# Substitutions in a minibinder against a HEAT repeat protein

This site on a HEAT repeat domain-containing protein from Gammaproteobacteria mixes clustered aspartates, scattered arginines and exposed nonpolar side chains. A binder has to cover the greasy surfaces without stripping water from charges that then have no partner.

Target sequence: MSGLIYRDVHKNEFSDSEVWEAIKNDDREVLILIPMKLGFCHDNWKFTQEVSVRLSEHPDETIRGNSVRGFAYTAMNHGTLEKNIVKPVLLRALKDPSDWVKSCAQDAVDDVNHYMGWRIGTARKNKEREKRFYERRK

Starting binder, 83 residues: SAYERRSLLLRGRRTLKMALFFFSEAPDDEIGREIAEDSPAYVAEFGAIAEALTGVDDEEDRAIVEEILETVERLNEIIPRYL

This is the structural model for those sequences.
């Protein structure tokens, strides 16, 4: 039943080759969850990072936004990411035209900074937070 | 500790926003109901944690607390629609 995939990102039923096949076939139902399933479950943090980077350029905003959650879960579970690879992706996502992608990126930056001890995007995030605060009060 | 407080707040925000995502992507009412049946315990738990921390003096922690409480409110509106 397709709903079981949506319910359980704490299990990964896909092998590495099945992940690449899903990317090749542009299988949205897999791709929206796989960054989180890999980030939570997968032993090979570098594979998870690579998949998240690849999906971060996807035309579908849900896939693109969820891709950066792979970095967050990897930082939490492994404490290891390659800053020179991850930082540009997160900075680009913070400026994405999609509100979903920007929201995912803001959350992922908070997680990544916390677990890795990094300071990605903090000045820009503070400006965006203030802007949204004042807009809501109008 | 301040580190542990931030870890807890980040986990709460991540967990509750994931529930919102699952509702937005549920393909039918059966899956929506499964999400709604699974979520009340952790919605209540993180809601209570956030309420206990509304007075925290760290500005970034307060922002996360407010996001959690807003998300709890949204989830409490959605969940009953399925039950």
């Amino acid at each position: 039943m397709s709903g079981l995939i949506y319910r359980d990102v704490h299990k990964n039923e896909f092998s590495d080759s099945e992940v690449w096949e899903a990317i090749k076939n542009d299988d949205r139902e897999v791709l929206i969850l796989i960054p989180m399933k890999l980030g939570f479950c997968h032993d090979n943090w570098k594979f998870t990072q690579e998949v998240s980077v690849r999906l971060s350029e996807h035309p579908d905003e849900t896939i693109r936004g969820n891709s950066v959650r792979g970095f967050a879960y990897t930082a939490m579970n492994h404490g290891t990411l390659e800053k020179n690879i991850v930082k540009p992706v997160l900075l680009r996502a913070l400026k994405d035209p999609s509100d979903w992608v920007k929201s995912c990126a803001q959350d992922a930056v908070d997680d990544v900074n916390h677990y890795m001890g990094w300071r990605i995007g903090t000045a820009r995030k503070n400006k965006e937070r203030e802007k949204r605060f004042y807009e809501r009060r109008k | 500790s301040a580190y542990e407080r931030r870890s807890l707040l980040l986990r709460g925000r991540r967990t509750l926003k994931m529930a919102l995502f699952f509702f937005s992507e549920a393909p039918d009412d059966e899956i929506g109901r499964e999400i709604a049946e699974d979520s009340p315990a952790y919605v209540a738990e993180f809601g209570a944690i956030a309420e206990a921390l509304t007075g925290v003096d760290d500005e970034e922690d307060r922002a996360i607390v407010e996001e959690i409480l807003e998300t709890v409110e949204r989830l409490n509106e959605i969940i009953p629609r399925y039950l």

All structures and binding effects here are computed, so experiments might show something different. Each mutant is built on the current lead, initially the starting binder, which meets the target mainly through helix 1. Substitutions are always in the binder.

## Leu10 to Val, Arg13 to Lys, Glu25 to Lys, Ala63 to Val

Leu10 rests on target Asp110 and His114, Arg13 pairs with target Asp107 and Asp110, Glu25 pairs with target Arg28, and Ala63 grazes target Arg129. Predicted binding after these substitutions is far weaker, with no reliable placement. Lys25 may repel its former partner, though its effect is not isolated.

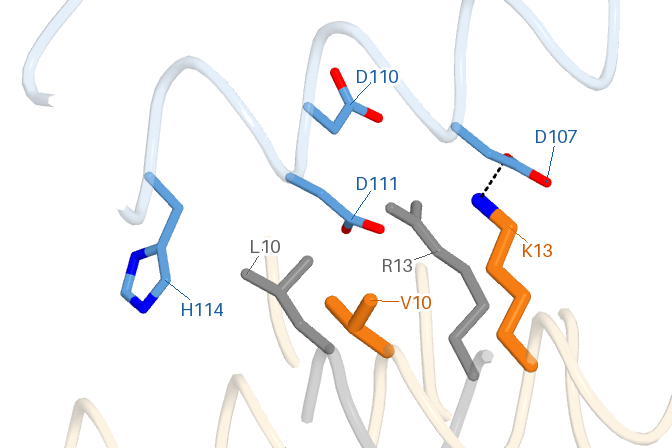
Arg13 to Lys and Leu10 to Val, old side chains gray and new orange, with target Asp107, Asp110, Asp111 and His114 in blue. The close-ups each come from a single predicted structure, whose polar contacts are dashed; only those that persist from model to model count as bonds in the text.

## Arg13 to Tyr, Phe22 to Asn, Glu25 to Tyr, Glu34 to Ile

Arg13 and Glu25 form salt bridges, Phe22 covers target Tyr6 and Val9, and Glu34 brushes target Arg7. Modelled binding with this set worsens. The binder moves, and new contacts from Tyr25 to target Ile32 and Ile34 to target Gly3 apparently cannot repay the lost bridges and Val9 contact.

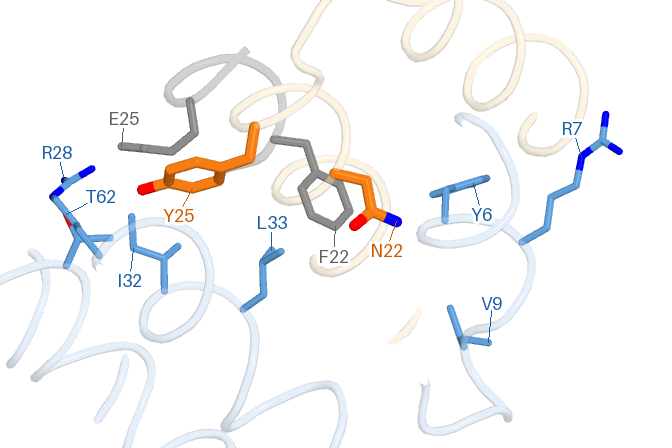
Glu25 to Tyr and Phe22 to Asn near target Tyr6, Val9, Arg28 and Ile32.

## Ser7 to Tyr, Arg14 to Glu, Phe21 to Ser, Glu34 to Asp

Ser7 hydrogen-bonds to target His114, Arg14 pairs with target Asp111, and Phe21 sits against target Ile32, Thr62 and Trp100. Glu34 is peripheral. The mutant is predicted to hold on far more loosely than the current lead. No dependable complex emerges, and crowding, charge repulsion and lost packing could all contribute.

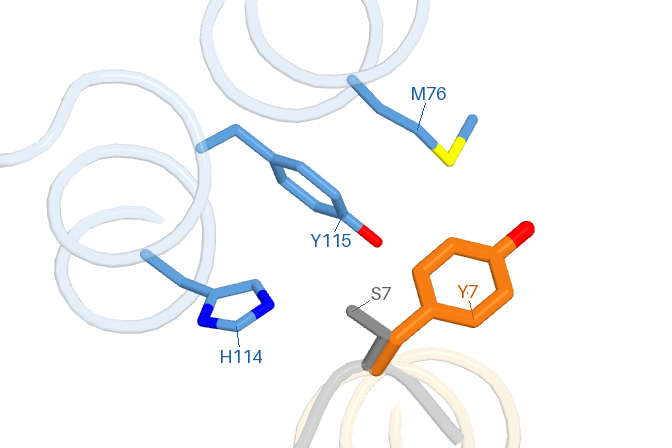
Ser7 to Tyr overlaid on the earlier pose, with target Met76, His114 and Tyr115.

## Arg74 to Glu

Arg74, in helix 3, has no lasting contact with the target. Computed binding after this reversal is far weaker, and the placement becomes uncertain. The contacts do not explain why.

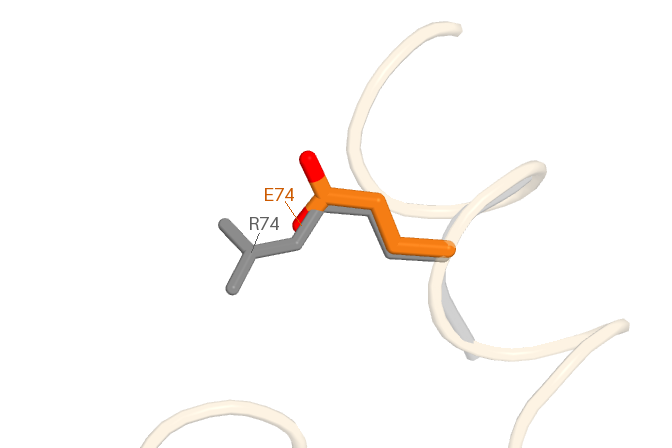
Arg74 to Glu overlaid on the earlier pose, with no target residue close enough to draw.

## Ser7 to Tyr

Ser7 offers a small hydroxyl to target His114. Predicted binding with tyrosine worsens sharply, leaving no trustworthy pose. The ring probably lacks room, and this substitution alone could account for the earlier loss involving Tyr7.

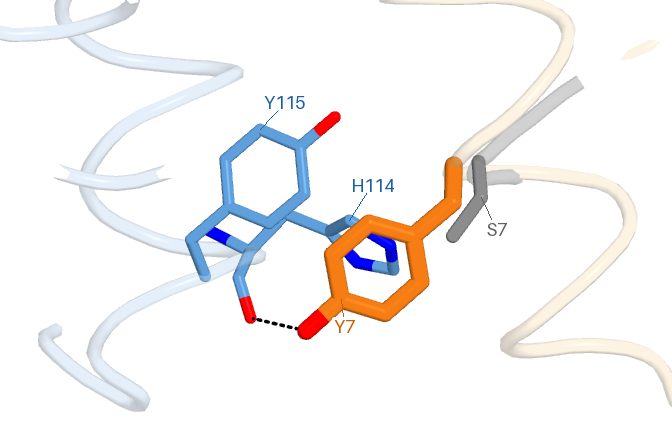
Ser7 to Tyr beside target His114 and Tyr115.

## Arg13 to Lys, Lys17 to His, Glu34 to Gln, Glu70 to Trp

Arg13 and Lys17 both pair with target Asp107, while Glu34 and Glu70 skim target arginines. The mutant is expected to hold on about as tightly as the current lead, which is retained. Positions 13 and 17 lose their salt bridges, but the binder resettles with Ser7 against target Tyr115 and Leu10 against target Asp111, perhaps compensating.

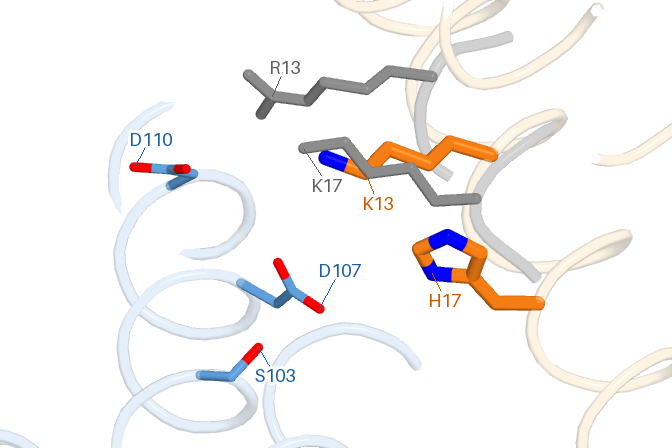
Arg13 to Lys and Lys17 to His near target Ser103, Asp107 and Asp110.

## Tyr3 to Gln, Arg6 to Ser, Phe21 to Tyr, Pro27 to Val

Tyr3 and Arg6 lean on target His114, Phe21 occupies the patch around target Trp100, and loop residue Pro27 grazes target Ser2 and Tyr6. Modelled binding afterward is far weaker, without a credible arrangement. Uncovering the histidine or burying a hydroxyl at position 21 may be responsible.

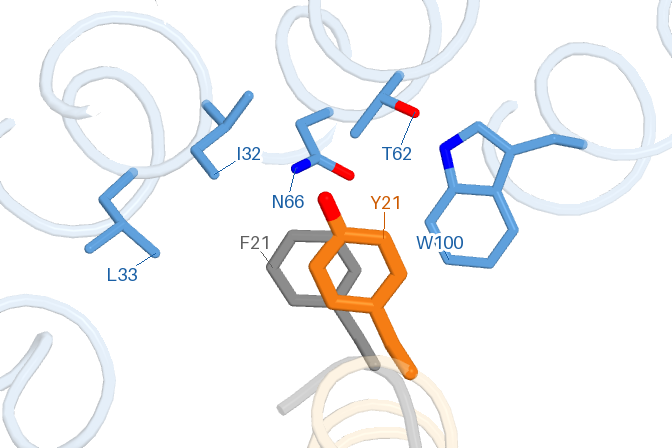
Phe21 to Tyr overlaid on the earlier pose, with target Ile32, Thr62 and Trp100.

## Tyr3 to His, Ser7 to Trp, Arg13 to Gln, Ala63 to Gly

Tyr3 and Ser7 meet target His114, Arg13 bridges target aspartates, and Ala63 lies at the rim. Computed binding with these changes worsens greatly, and the binder cannot be placed reliably. Bulk at position 7 is again a suspect, though glycine may also destabilize helix 3.

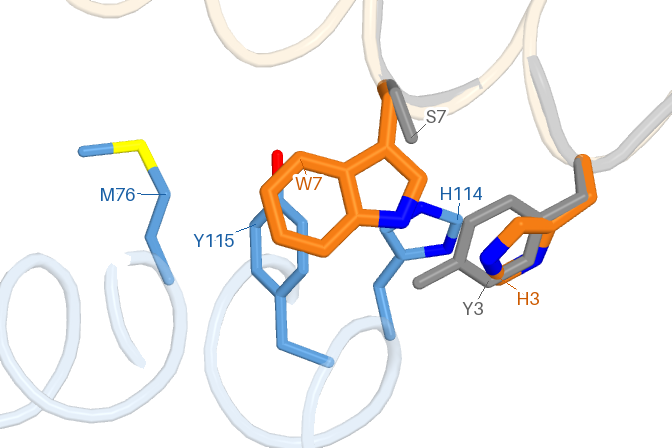
Ser7 to Trp and Tyr3 to His overlaid on the earlier pose, with target Met76, His114 and Tyr115.

## Met18 to Glu

Met18, in helix 1, lies against target Met36 and Arg69. The mutant is predicted to hold on far more tightly than the current lead, and replaces it. Glu18 keeps the Met36 contact and adds packing and a hydrogen bond with target Tyr73. A carboxylate probably suits this spot because a hydroxyl donor and a positive charge are both close.

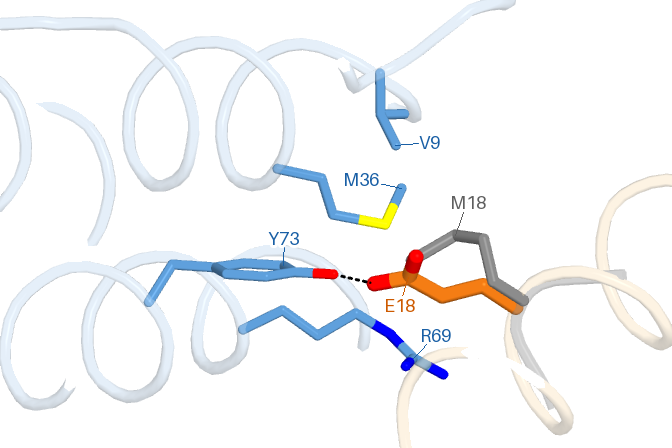
Met18 to Glu among target Val9, Met36, Arg69 and Tyr73.

## Tyr3 to Trp, Arg11 to Phe, Ile31 to Thr, Pro40 to Val

Of these residues, only Tyr3 consistently touches the target, at His114. Predicted binding after the substitutions is stronger, and all four enter the current lead. Trp3 lies against target His114 and Tyr115, with a backbone hydrogen bond to the histidine, and Phe11 covers target Met76. In helix 2, Thr31 makes only glancing contact and Val40 nothing persistent. Extra nonpolar burial is a plausible cause, but no single substitution can take the credit.

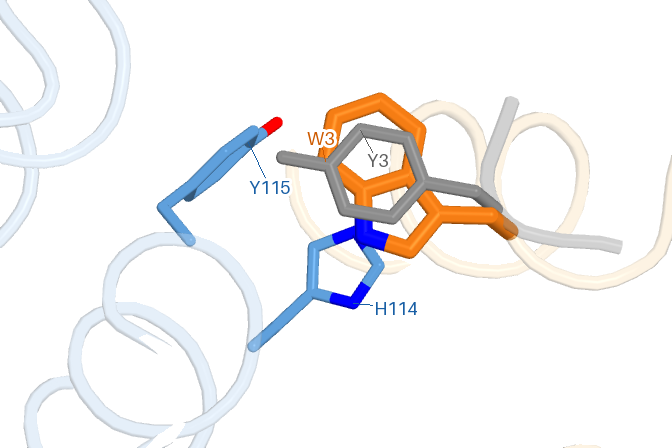
Tyr3 to Trp beside target His114 and Tyr115.

## Arg14 to Gln, Lys17 to Ser, Ile35 to Val, Asp38 to Leu

Arg14 and Lys17 pair with target Asp111 and Asp107 respectively, while Ile35 and, faintly, Asp38 touch target Tyr6. Modelled binding with this set worsens sharply, giving no reliable complex. Removing two positive charges opposite the aspartates is a likely contributor.

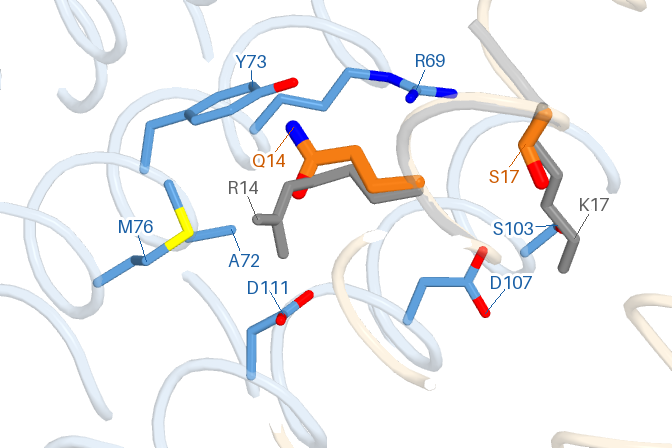
Arg14 to Gln and Lys17 to Ser overlaid on the earlier pose, with target Tyr73, Asp107 and Asp111.

## Arg6 to Tyr, Arg13 to Asn, Arg14 to Tyr, Asp38 to Leu

Arg6 rests on target His114, Arg13 and Arg14 engage the target's aspartates, and Asp38 is marginal. The mutant is expected to hold on far more loosely than the current lead. Its position is unresolved, plausibly because helix 1 loses much of the charge that complements the site.

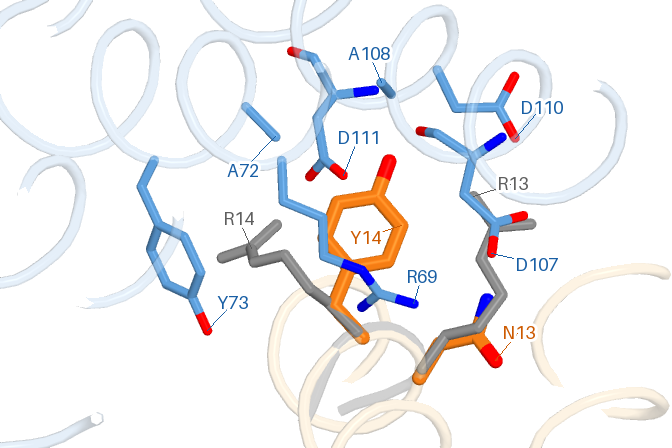
Arg14 to Tyr and Arg13 to Asn overlaid on the earlier pose, with target Tyr73, Asp107, Asp110 and Asp111.

## Asp38 to Met

Asp38, in helix 2, just reaches target Tyr6. Computed binding after the substitution is about the same, and it is not kept. Met38 lies along target Arg7 and Asp8, charged neighbors that probably offer a nonpolar chain little reward.

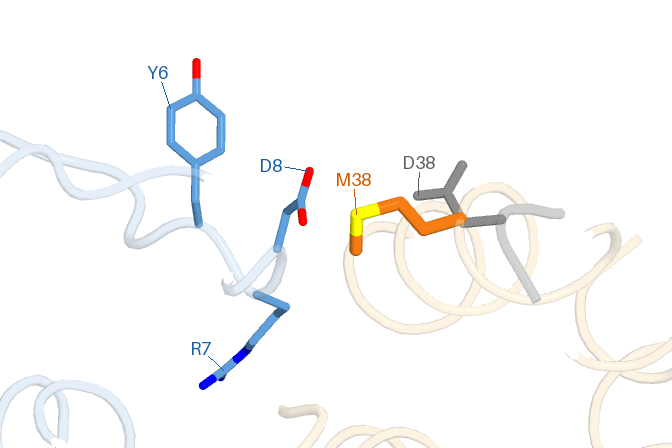
Asp38 to Met near target Tyr6, Arg7 and Asp8.

## Trp3 to Ser, Arg13 to Asn, Glu18 to Tyr, Pro27 to Leu

Trp3 covers target His114 and Tyr115, Arg13 bridges target aspartates, and Pro27 brushes target Met1. In the current lead, Glu18 pairs with target Arg69 besides bonding to target Tyr73. Predicted binding with these changes worsens greatly. Ser3 scarcely reaches the target, Asn13 disengages, and Tyr18 meets target Val9 and Met36 without the glutamate's polar bonds. These losses probably add up.

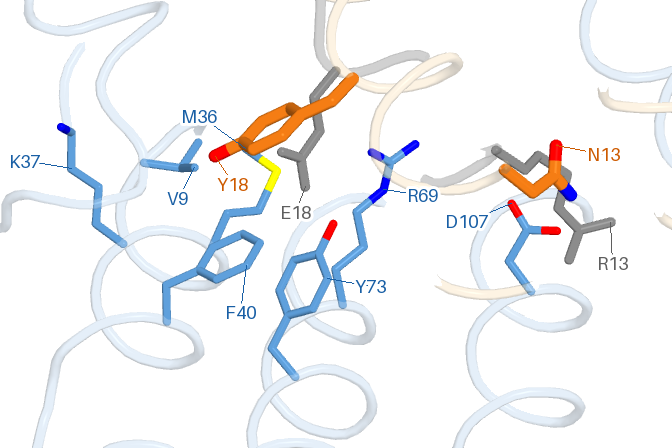
Glu18 to Tyr and Arg13 to Asn near target Val9, Met36, Arg69, Tyr73 and Asp107.

## Trp3 to Tyr

This reversion replaces the indole lying on target His114 and Tyr115. The mutant is modelled as holding on about as tightly as the current lead, which keeps Trp3. Tyr3 loses Tyr115 but retains the histidine contact and backbone hydrogen bond. Either ring seems adequate, suggesting that tryptophan's earlier arrival helped less than its companion substitutions.

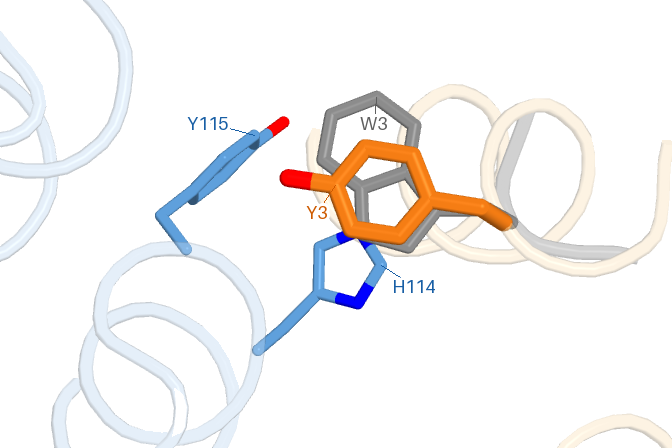
Trp3 to Tyr beside target His114 and Tyr115.

## Phe22 to Trp, Glu30 to Phe, Glu34 to Asp, Asp38 to Glu

Phe22 sits on target Tyr6 and Val9, while the three helix 2 acids make light contact at most. Predicted binding afterward is weaker. Trp22 leaves Val9 and reaches target Arg7, Leu33 and Met36, Glu38 bonds to the backbone of target Tyr6, and Ser7 loses target Tyr115. The larger ring may be what displaces the binder, and the added contacts bring no net benefit.

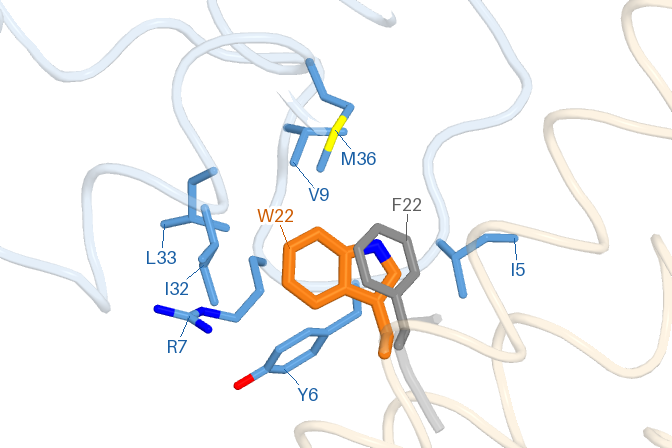
Phe22 to Trp among target Tyr6, Arg7, Val9, Leu33 and Met36.

## Leu10 to Ile, Glu18 to Tyr, Glu67 to Gln, Glu70 to Ser

Leu10 touches target Asp110, Asp111 and His114, and Glu18 bonds to target Arg69 and Tyr73. Glu67 sits near the like-charged target Asp107, while Glu70 has no stable partner. Computed binding with this set worsens. Gln67 hydrogen-bonds to Asp107 and Tyr18 to Tyr73, but the Arg69 salt bridge disappears. The repositioned binder also loses Trp3's backbone bond and Phe11's contact with target Met76. Together these losses seem to outweigh the relieved repulsion.

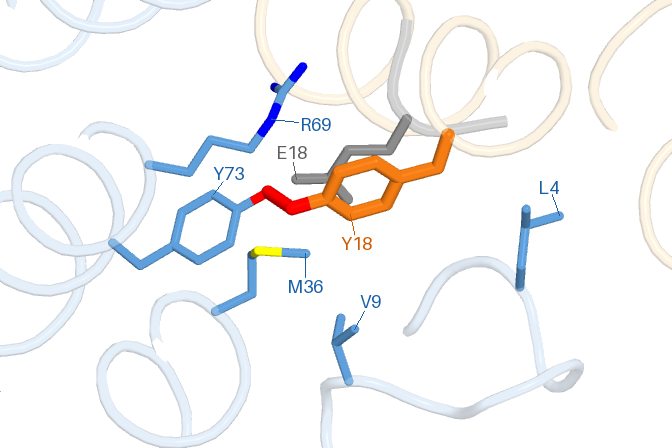
Glu18 to Tyr among target Val9, Met36, Arg69 and Tyr73.

## Leu10 to Lys

Leu10 nestles against target Asp110, Asp111 and His114. With lysine, the binder is predicted to hold on far more loosely than the current lead. Lys10 bonds to the backbone of Asp110 but forms no salt bridge, while Arg13 loses target Asp107 and Trp3 loses its backbone bond. Despite the acidic surroundings, leucine's shape apparently matters more than added charge.

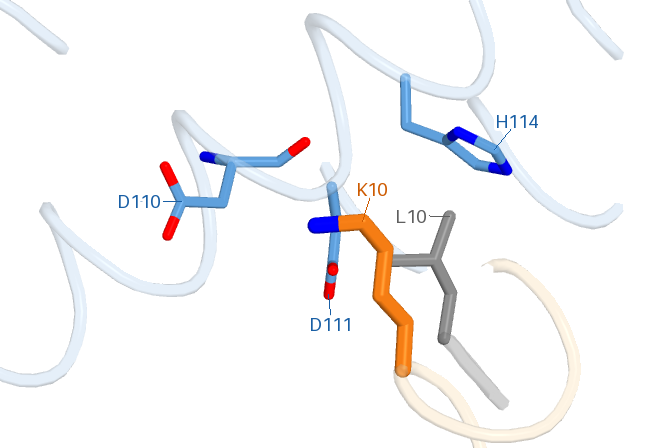
Leu10 to Lys against target Asp110, Asp111 and His114.

## Leu10 to Arg, Phe11 to Ala, Arg14 to Phe, Glu60 to Asp

Leu10 and Arg14 both meet target Asp111, Phe11 covers target Met76, and Glu60 pairs with target Arg129. Modelled binding after these substitutions is far weaker, with no convincing pose. Disturbing packing and charge pairing together in helix 1 is a likely cause.

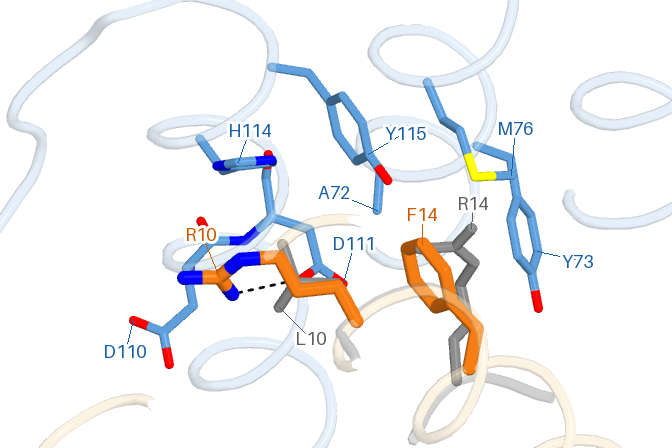
Arg14 to Phe and Leu10 to Arg near target Tyr73, Asp110, Asp111 and His114.

## The final design and what the target wants

The best design carries Met18 to Glu, Tyr3 to Trp, Arg11 to Phe, Ile31 to Thr and Pro40 to Val. Its interface is confidently modelled, and its predicted binding is far stronger than that of the starting binder.

Final sequence: SAWERRSLLLFGRRTLKEALFFFSEAPDDETGREIAEDSVAYVAEFGAIAEALTGVDDEEDRAIVEEILETVERLNEIIPRYL

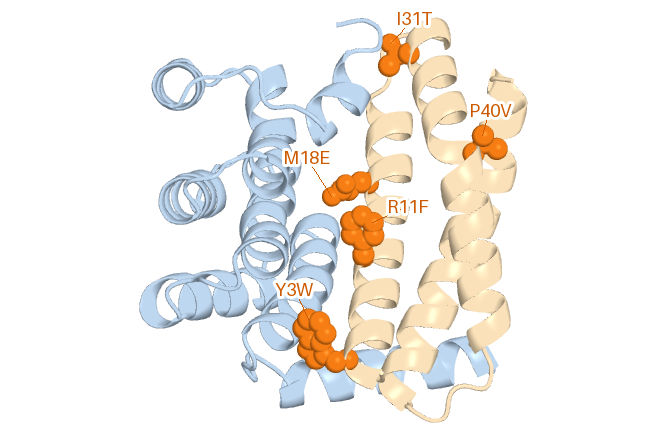
The final complex, target pale blue and binder pale orange, with side chains that differ from the start as orange spheres.

The predictions favor an interface carried by binder helix 1. Single substitutions give the firmest guidance: glutamate at 18 beside target Arg69 and Tyr73, leucine at 10, and a small residue such as serine at 7 against target His114. Either tryptophan or tyrosine serves at 3.

Combined substitutions suggest keeping positive charge opposite target Asp107, Asp110 and Asp111, particularly binder Arg14, with some latitude at 13 and 17. They are also consistent with phenylalanine at 11, 21 and 22, covering target Met76, Trp100 and Tyr6 respectively, and glutamate at 25 facing target Arg28.

The predictions argue against large rings at 7, lysine at 10 and, for reasons unexplained, glutamate at 74. Tyrosine at 18 and tryptophan at 22 are suspect, though neither is tested alone. Extra contacts from helix 2 appear to be worth less than keeping helix 1 well seated.